The target is the acyl-coenzyme A thioesterase PaaI.

Target sequence: MMQHDGFSKWLGIEIIEIKEGYSKIKMKIRAEMVNGFGIIHGGIAFSLADSAFAFACNNRNVLSVALDTSINFIKPIHIGDELTAEAKELHNGKSTGLYHISISNQNNHEVAVFKGLCYRTDKKLIEK

Starting minibinder: GDEEEIDEMVELVLEAREEFKKRREEFFKEVAKNGPNVSEKEKEFDDAFAKLQKYQKELLELLQRQARRNQ

This is the structural model for those sequences.
Amino acid sequence: MMQHDGFSKWLGIEIIEIKEGYSKIKMKIRAEMVNGFGIIHGGIAFSLADSAFAFACNNRNVLSVALDTSINFIKPIHIGDELTAEAKELHNGKSTGLYHISISNQNNHEVAVFKGLCYRTDKKLIEK
Amino acid sequence: GDEEEIDEMVELVLEAREEFKKRREEFFKEVAKNGPNVSEKEKEFDDAFAKLQKYQKELLELLQRQARRNQ
């Protein structure tokens, strides 16, 4: 269930703030997250952004599912970086929501941008 | 009806997301231990992501079709 997402714990995601249509979370890039060339796989940054997206779109106790996501990498990410993902609602429709997620490093440089579109189902956000 | 078709596609998206999360975890565990199967696990992770994206697109198309019919 959501409380015991082992991968989010492995990432070391820390919640800074969650409110309606918004989330801000952070994580630190560790040595075991990079390949043999010292380069982080884009999936780490994607996972951080996807988590921020999920927090922002699911904070109304309605099960929301992603319809379309994309990420653009702007600057390299290195071991020791402290990344902050900030999700903002751009549009809140009856059955859809659009979100922009910016990932910045400890120097406030934007390293990636993620966009997410979600569908709001009729179902409550209830644990399965 | 349309609601049943959408509900079925939502279930497929949710299942594909769980598969994606599983392959993602397996891949990054392999990376973290500098294991011999990093390339194989990366391919499986990428394939699961592509499948998830495909189902998400299909759900979007169903929702758009429903919206046009309700005009």

All structures and outcomes described here come from a structural model, so they are plausible predictions that no measurement has verified.

## Gln56Gly

The starting design is our first baseline. Gln56, in the binder's second helix, rests against target Ala66 and Leu67. Is Gln56Gly a favourable swap for binding?

No, it is predicted to be unfavourable. The glycine only grazes target Asp68 and Thr69, and the binder shifts. Its Arg17 gains a salt bridge to target Asp68, but its Ile6 and Val10 leave target Tyr119. The missing side chain probably helped seat the helix.

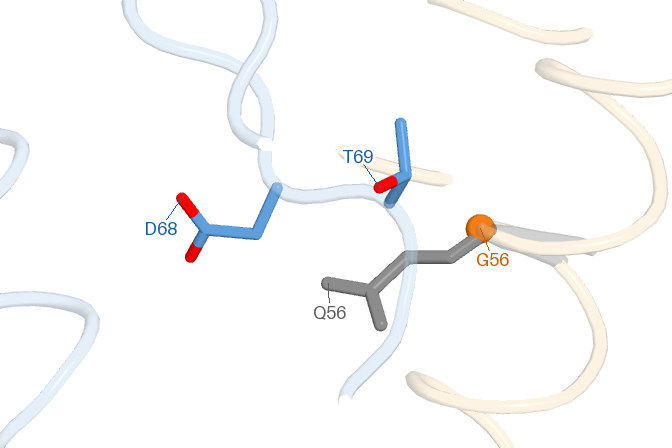
Gln56Gly near target Asp68 and Thr69, with the old binder laid onto the new pose; in the close-ups, old side chains are gray, new ones orange and target residues blue. Only one of the repeated predictions is pictured each time, with dashes for its possible hydrogen bonds; the description keeps to bonds found in a majority of the models.

## Leu63His

Further along that helix, binder Leu63 touches target Leu67 and Tyr119. Which binds more strongly, Leu63His or the baseline?

The baseline is predicted to be stronger. Histidine keeps Tyr119 and reaches target Thr96, but loses Leu67. A flat, polar ring is probably a poorer partner than leucine for this greasy patch.

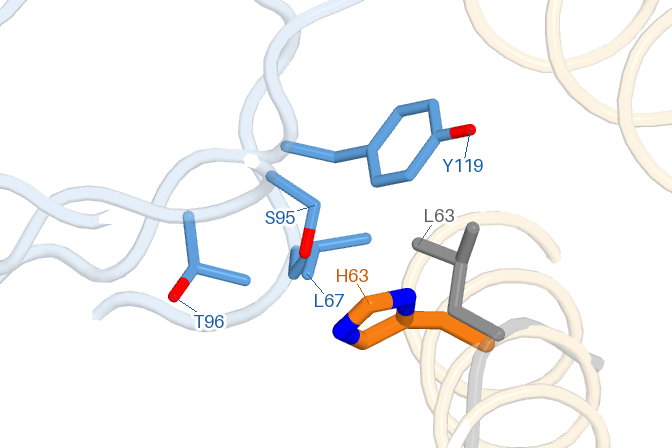
Leu63His with target Leu67, Ser95, Thr96 and Tyr119.

## Gln56Leu

Return to binder Gln56, which lies against target Ala66 and Leu67. Does Gln56Leu reduce binding?

Yes, predicted binding falls sharply, and the model cannot place the binder with confidence. Hydrophobic neighbours do not guarantee that a hydrophobic residue fits. The site may need a slender side chain with a polar tip, though there are no reliable contacts to confirm it.

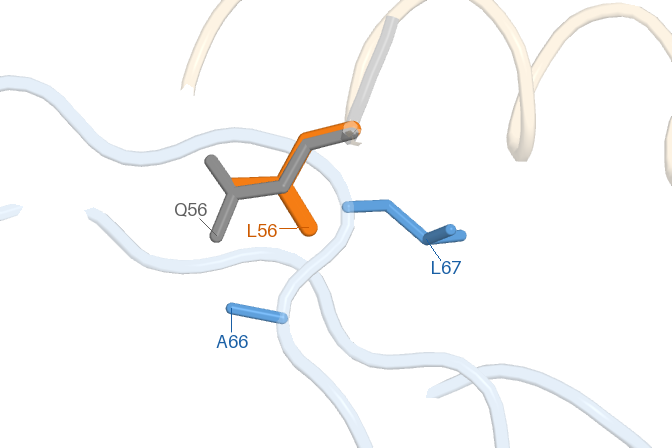
Gln56Leu laid onto the baseline's pose, beside target Ala66 and Leu67.

## Arg24Tyr

In the first helix, binder Arg24 lies against target Phe7 and Ser47 and hydrogen-bonds to the serine. Does Arg24Tyr improve affinity?

No, predicted affinity drops steeply, and no dependable pose emerges. Arginine offers a flexible stem for packing and a tip that donates hydrogen bonds. A rigid ring probably cannot do both jobs in the same space.

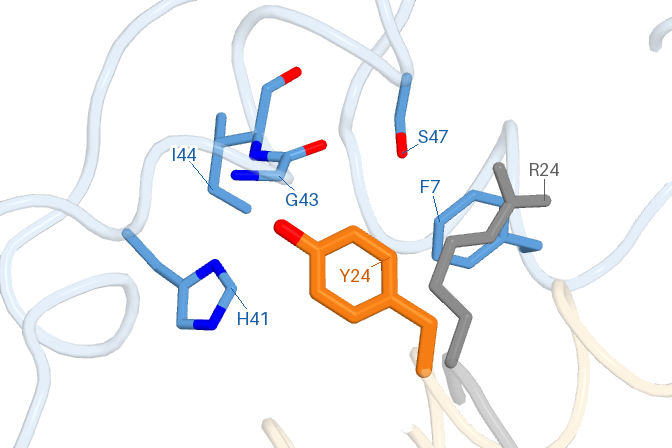
Arg24Tyr with target Phe7, His41, Gly43, Ile44 and Ser47.

## Gln53Thr

Binder Gln53, in the second helix, has no lasting contact with the target. If we passed over Gln53Thr, would we miss a better binder?

No, it is predicted to bind about the same. Threonine makes no consistent contact either, so the position seems to contribute little to the interface. The baseline keeps its glutamine.

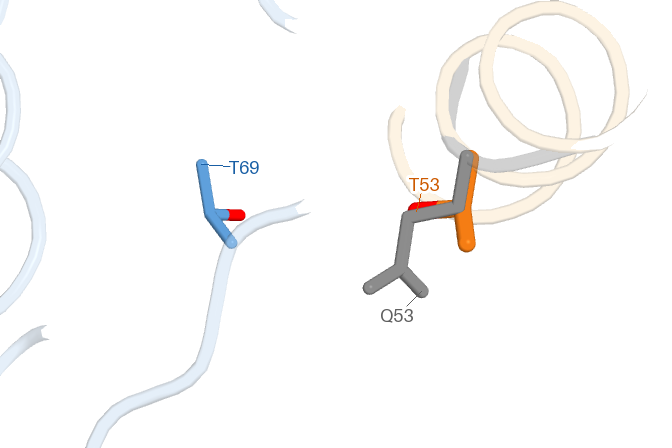
Gln53Thr near target Thr69.

## Phe28His

Binder Phe28, in the first helix, nestles among target Phe7, Trp10, His41, Gly43 and Ile44. Does binding get better or worse with Phe28His?

Worse, the model predicts. Histidine loses His41 while keeping the other neighbours, and a new salt bridge from binder Lys21 to target Asp5 does not compensate. The smaller, more polar ring probably suits this largely hydrophobic pocket less well.

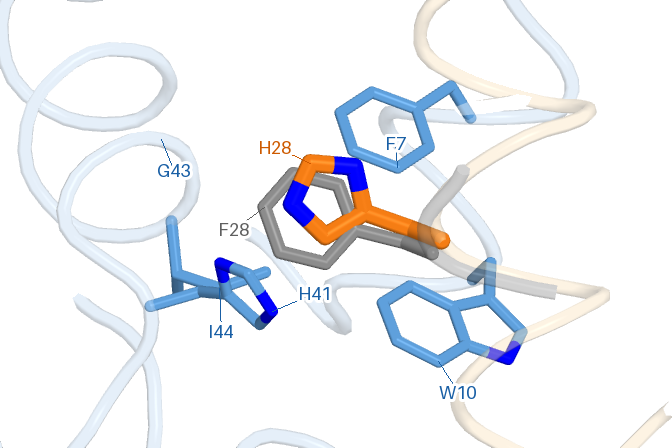
Phe28His among target Phe7, Trp10, His41, Gly43 and Ile44.

## Leu59Gln

Binder Leu59, in the second helix, leans on target Leu67. Is Leu59Gln a favourable change?

No, it is predicted to be strongly unfavourable, leaving the binder's placement uncertain. Glutamine is similar in size but ends in an amide that needs water or hydrogen-bond partners. A neighbouring leucine side chain offers neither, which may explain the loss.

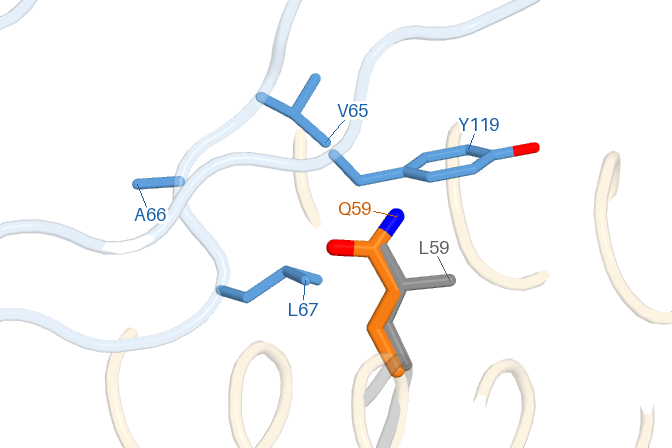
Leu59Gln laid onto the baseline's pose, with target Val65, Ala66, Leu67 and Tyr119.

## Lys21Glu

Binder Lys21, in the first helix, just brushes target Asp5. How does Lys21Glu, a charge reversal, rank against the baseline?

The variant is predicted to bind more strongly, and it becomes the baseline. The contacts do not explain this, since the glutamate sits near the like charge of Asp5. One untested possibility is that it steadies its own helix by pairing with binder Arg17 or Arg24.

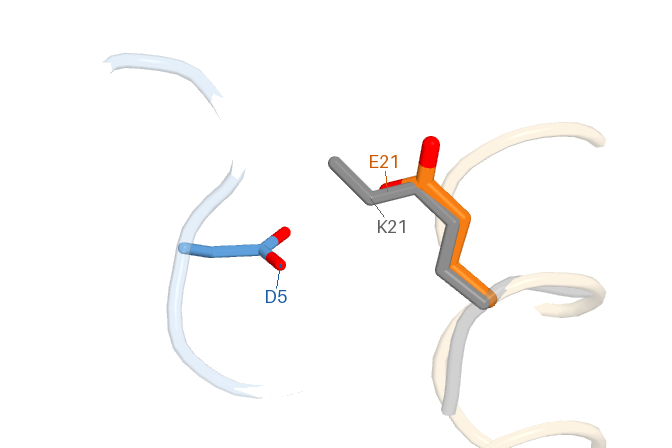
Lys21Glu beside target Asp5.

## Leu60Met

Binder Leu60, in the second helix, also touches target Leu67. Does Leu60Met reduce binding?

Yes, predicted binding falls. Methionine still meets Leu67, and binder Val31 even settles against target Val34, so the contacts give no clear cause. Leucine's compact, branched shape may simply fit better than a flexible chain.

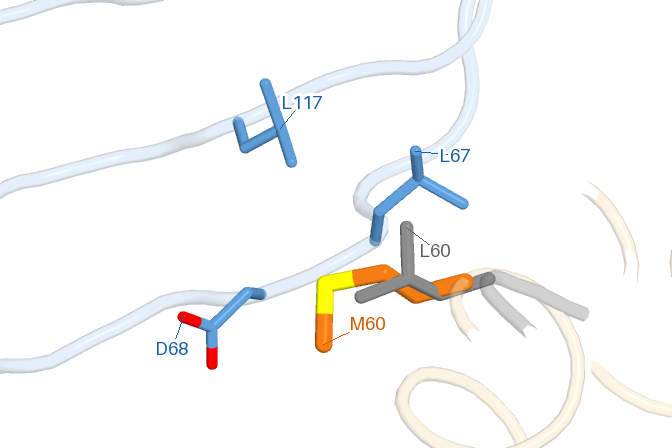
Leu60Met with target Leu67, Asp68 and Leu117.

## Val31Tyr

Late in the first helix, binder Val31 only skims the target stretch from Glu32 to Asn35. Does Val31Tyr improve affinity?

Yes, predicted affinity improves, and the swap joins Glu21 in the baseline. Tyrosine presses against target Met33, Val34, Asn35 and His41 and hydrogen-bonds to the backbone of target Ile39. Binder Glu21 also picks up target His4. The ring probably fills space that valine could not reach, with its hydroxyl anchoring it.

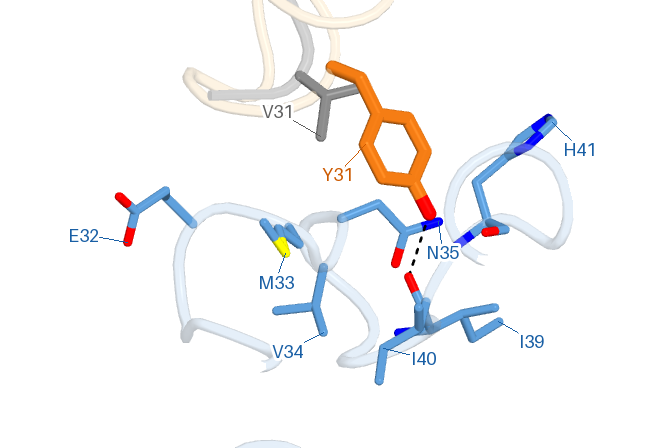
Val31Tyr with target Glu32, Met33, Val34, Asn35, Ile39, Ile40 and His41.

## Leu63Pro

Binder Leu63 still spans target Leu67 and Tyr119. Would skipping Leu63Pro cost us a better binder?

No, predicted binding declines sharply, and the model finds no convincing pose. Proline lacks leucine's reach and cannot donate the backbone hydrogen bond a helix needs. It probably distorts the helix while giving up the hydrophobic contact that histidine also failed to replace.

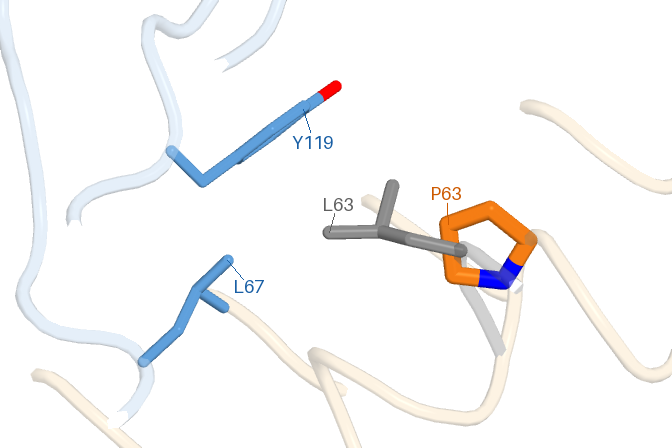
Leu63Pro laid onto the baseline's pose, beside target Leu67 and Tyr119.

## Phe28Tyr

Binder Phe28 sits in the pocket formed by target Phe7, Trp10, His41, Gly43 and Ile44. Phe28Tyr adds just a hydroxyl, so does binding get better or worse?

Much worse, by prediction. The ring retains only Phe7 and Trp10, and the binder shifts, taking its Tyr31 off target Met33 and Val34. The pocket seems to have no room or partner for the hydroxyl. Together with the histidine design, this suggests it wants a nonpolar ring of phenylalanine's size.

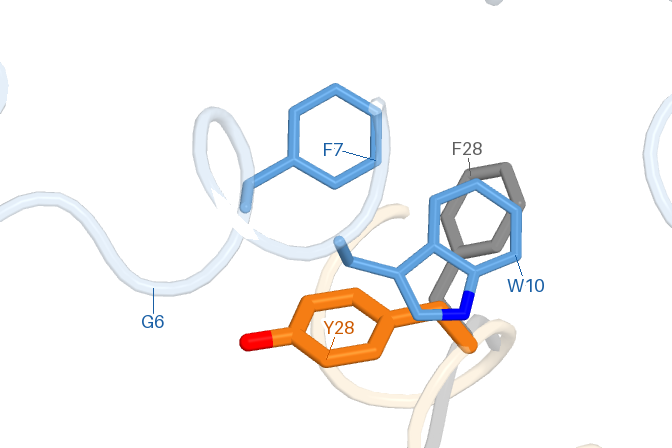
Phe28Tyr with target Gly6, Phe7 and Trp10, the old binder laid onto the new pose.

## Leu60Glu

In the current baseline, binder Leu60 touches both Leu67 and Leu117 of the target. Is Leu60Glu favourable for binding?

No, it is predicted to be highly unfavourable. Glutamate keeps Leu67 but loses Leu117 and comes close to the negative target Asp68. The pose moves, and binder Tyr31 loses its hold on target Ile39 and His41. Repulsion probably compounds the loss of leucine's fit, which even methionine did not match.

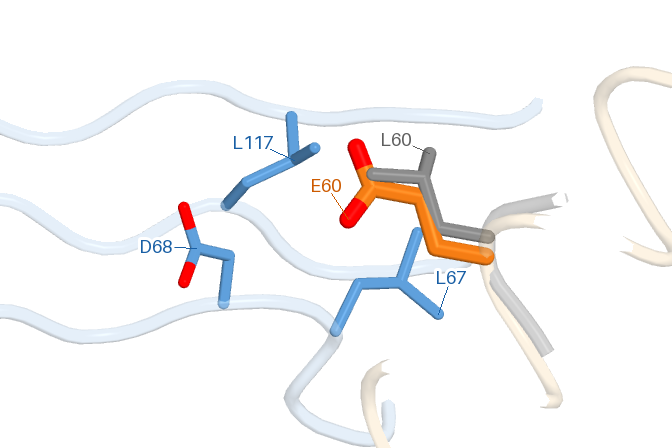
Leu60Glu with target Leu67, Asp68 and Leu117.

## Phe45Val

Binder Phe45, in the second helix, makes only glancing contact with target His41. Which is the stronger binder, Phe45Val or the baseline?

The baseline, by a wide predicted margin. Valine has no stable target contact, and changes appear elsewhere: binder Glu21 approaches the like-charged target Asp50, and binder Glu25 meets target Phe7. So slight a lost contact hardly explains the drop. The ring may instead brace the binder's two helices.

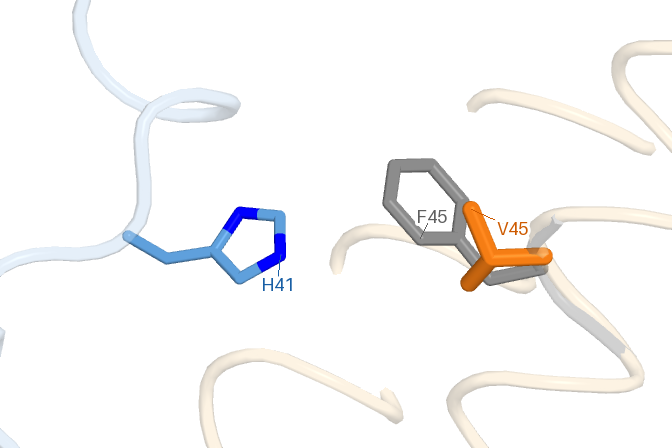
Phe45Val near target His41.

## Ala32Pro

At the end of the first helix, binder Ala32 rests on target Glu32. Does Ala32Pro reduce binding?

No, it increases predicted binding and is carried into the baseline. Proline keeps the contact with Glu32, and binder Tyr31 gains a hydrogen bond to target Asn35. Binder Glu21 lets go of target His4, and binder Glu42 loses its hydrogen bond to target His41. Near a helix end, proline may reshape the backbone just enough to seat the neighbouring tyrosine better.

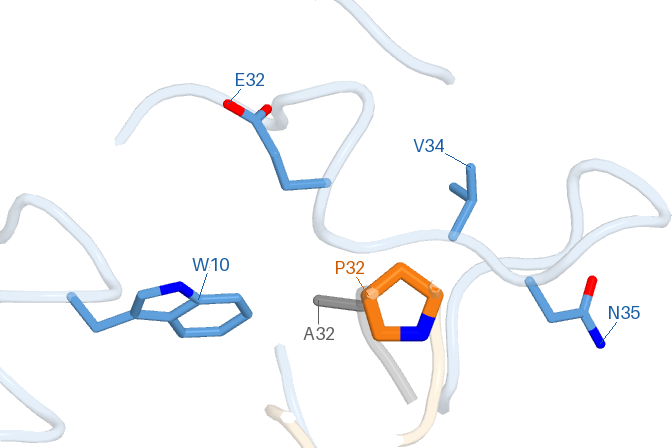
Ala32Pro with target Trp10, Glu32, Val34 and Asn35.

## Lys57Arg

Binder Lys57, in the second helix, lightly touches target Leu67. Does Lys57Arg improve affinity?

No, predicted affinity is steady, and lysine stays. Arginine touches Leu67 just as lightly. Exchanging one long, positive side chain for another probably matters little at the edge of the interface.

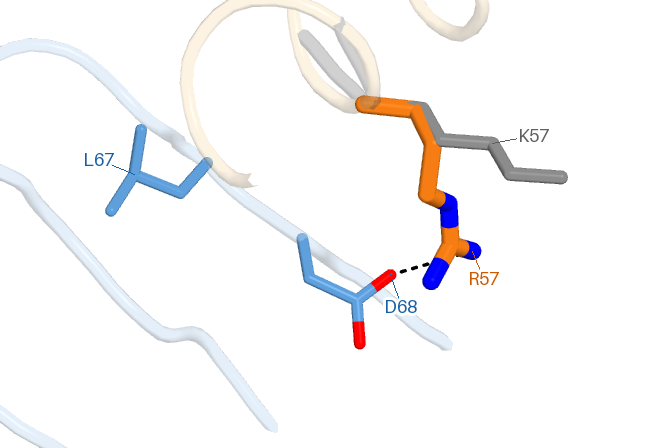
Lys57Arg near target Leu67 and Asp68.

## Phe45Ala

Binder Phe45 still only grazes target His41. If we left out Phe45Ala, would we overlook a better binder?

No, predicted binding declines steeply. Alanine makes no lasting target contact, binder Glu21 again nears target Asp50, and binder Leu60 leaves target Leu67. Alanine favours helices while valine does not, yet both fare badly. That points to the lost bulk of the ring as the likely cause.

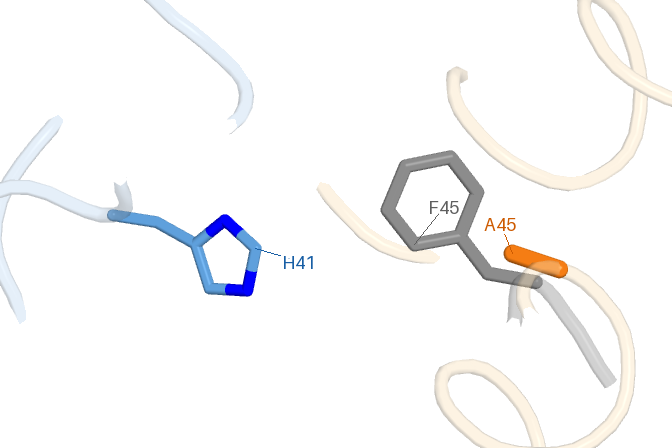
Phe45Ala near target His41.

## Gln56Arg

Binder Gln56 still lies against target Ala66 and Leu67. Does binding get better or worse with Gln56Arg?

Most likely neither, according to the model, so the baseline keeps glutamine. Arginine preserves both contacts. Like glutamine, and unlike glycine or leucine, it has an unbranched stem and a polar end, which may be what this site requires.

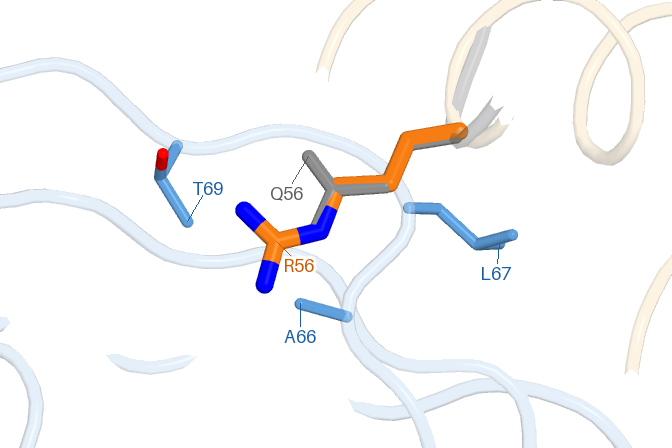
Gln56Arg with target Ala66, Leu67 and Thr69.

## What this target wants

The best design carries Lys21Glu, Val31Tyr and Ala32Pro. It is predicted to bind far better than the starting design, with a confidently modelled interface.

Final minibinder: GDEEEIDEMVELVLEAREEFEKRREEFFKEYPKNGPNVSEKEKEFDDAFAKLQKYQKELLELLQRQARRNQ

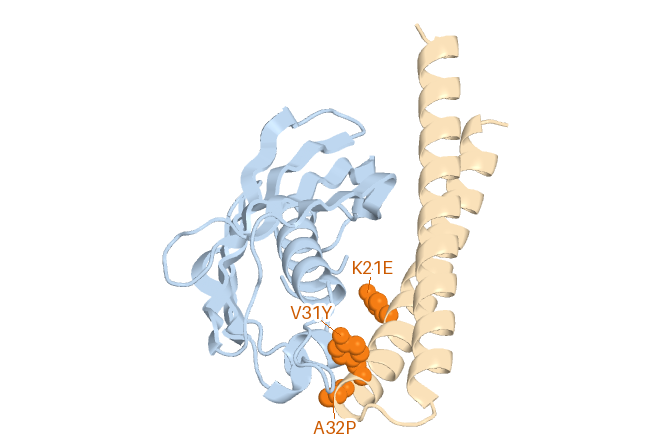
The final complex, with the target pale blue, the binder pale orange and the side chains that differ from the start as orange spheres.

On the binder's first helix, the predictions favor phenylalanine at 28 for the pocket by target Phe7 and Trp10, and arginine at 24 to hydrogen-bond with target Ser47. They favor tyrosine at 31 to reach the target loop around Asn35 and Ile39, followed by proline at 32. Glutamate is preferred to lysine at 21, for reasons the contacts leave open.

On the second helix, they favor leucines at 59, 60 and 63 around target Leu67, and a long, polar-tipped residue at 56. Binder Phe45 is worth keeping despite its slight target contact, while positions 53 and 57 tolerate the swaps tried.

Other contacts persist but were never tested by a swap. Binder Ile6 and Val10 meet target Tyr119, binder Leu14 meets target Val65, and binder Arg17 forms a salt bridge with target Asp50. Binder Phe27 and Phe49 rest on target His41 and Phe46, respectively.

The predictions argue against polar rings at binder position 28, tyrosine at 24, small residues at 45, and glycine or leucine at 56. They also disfavor polar or charged replacements in the leucine cluster, methionine at 60, and proline within the helix at 63.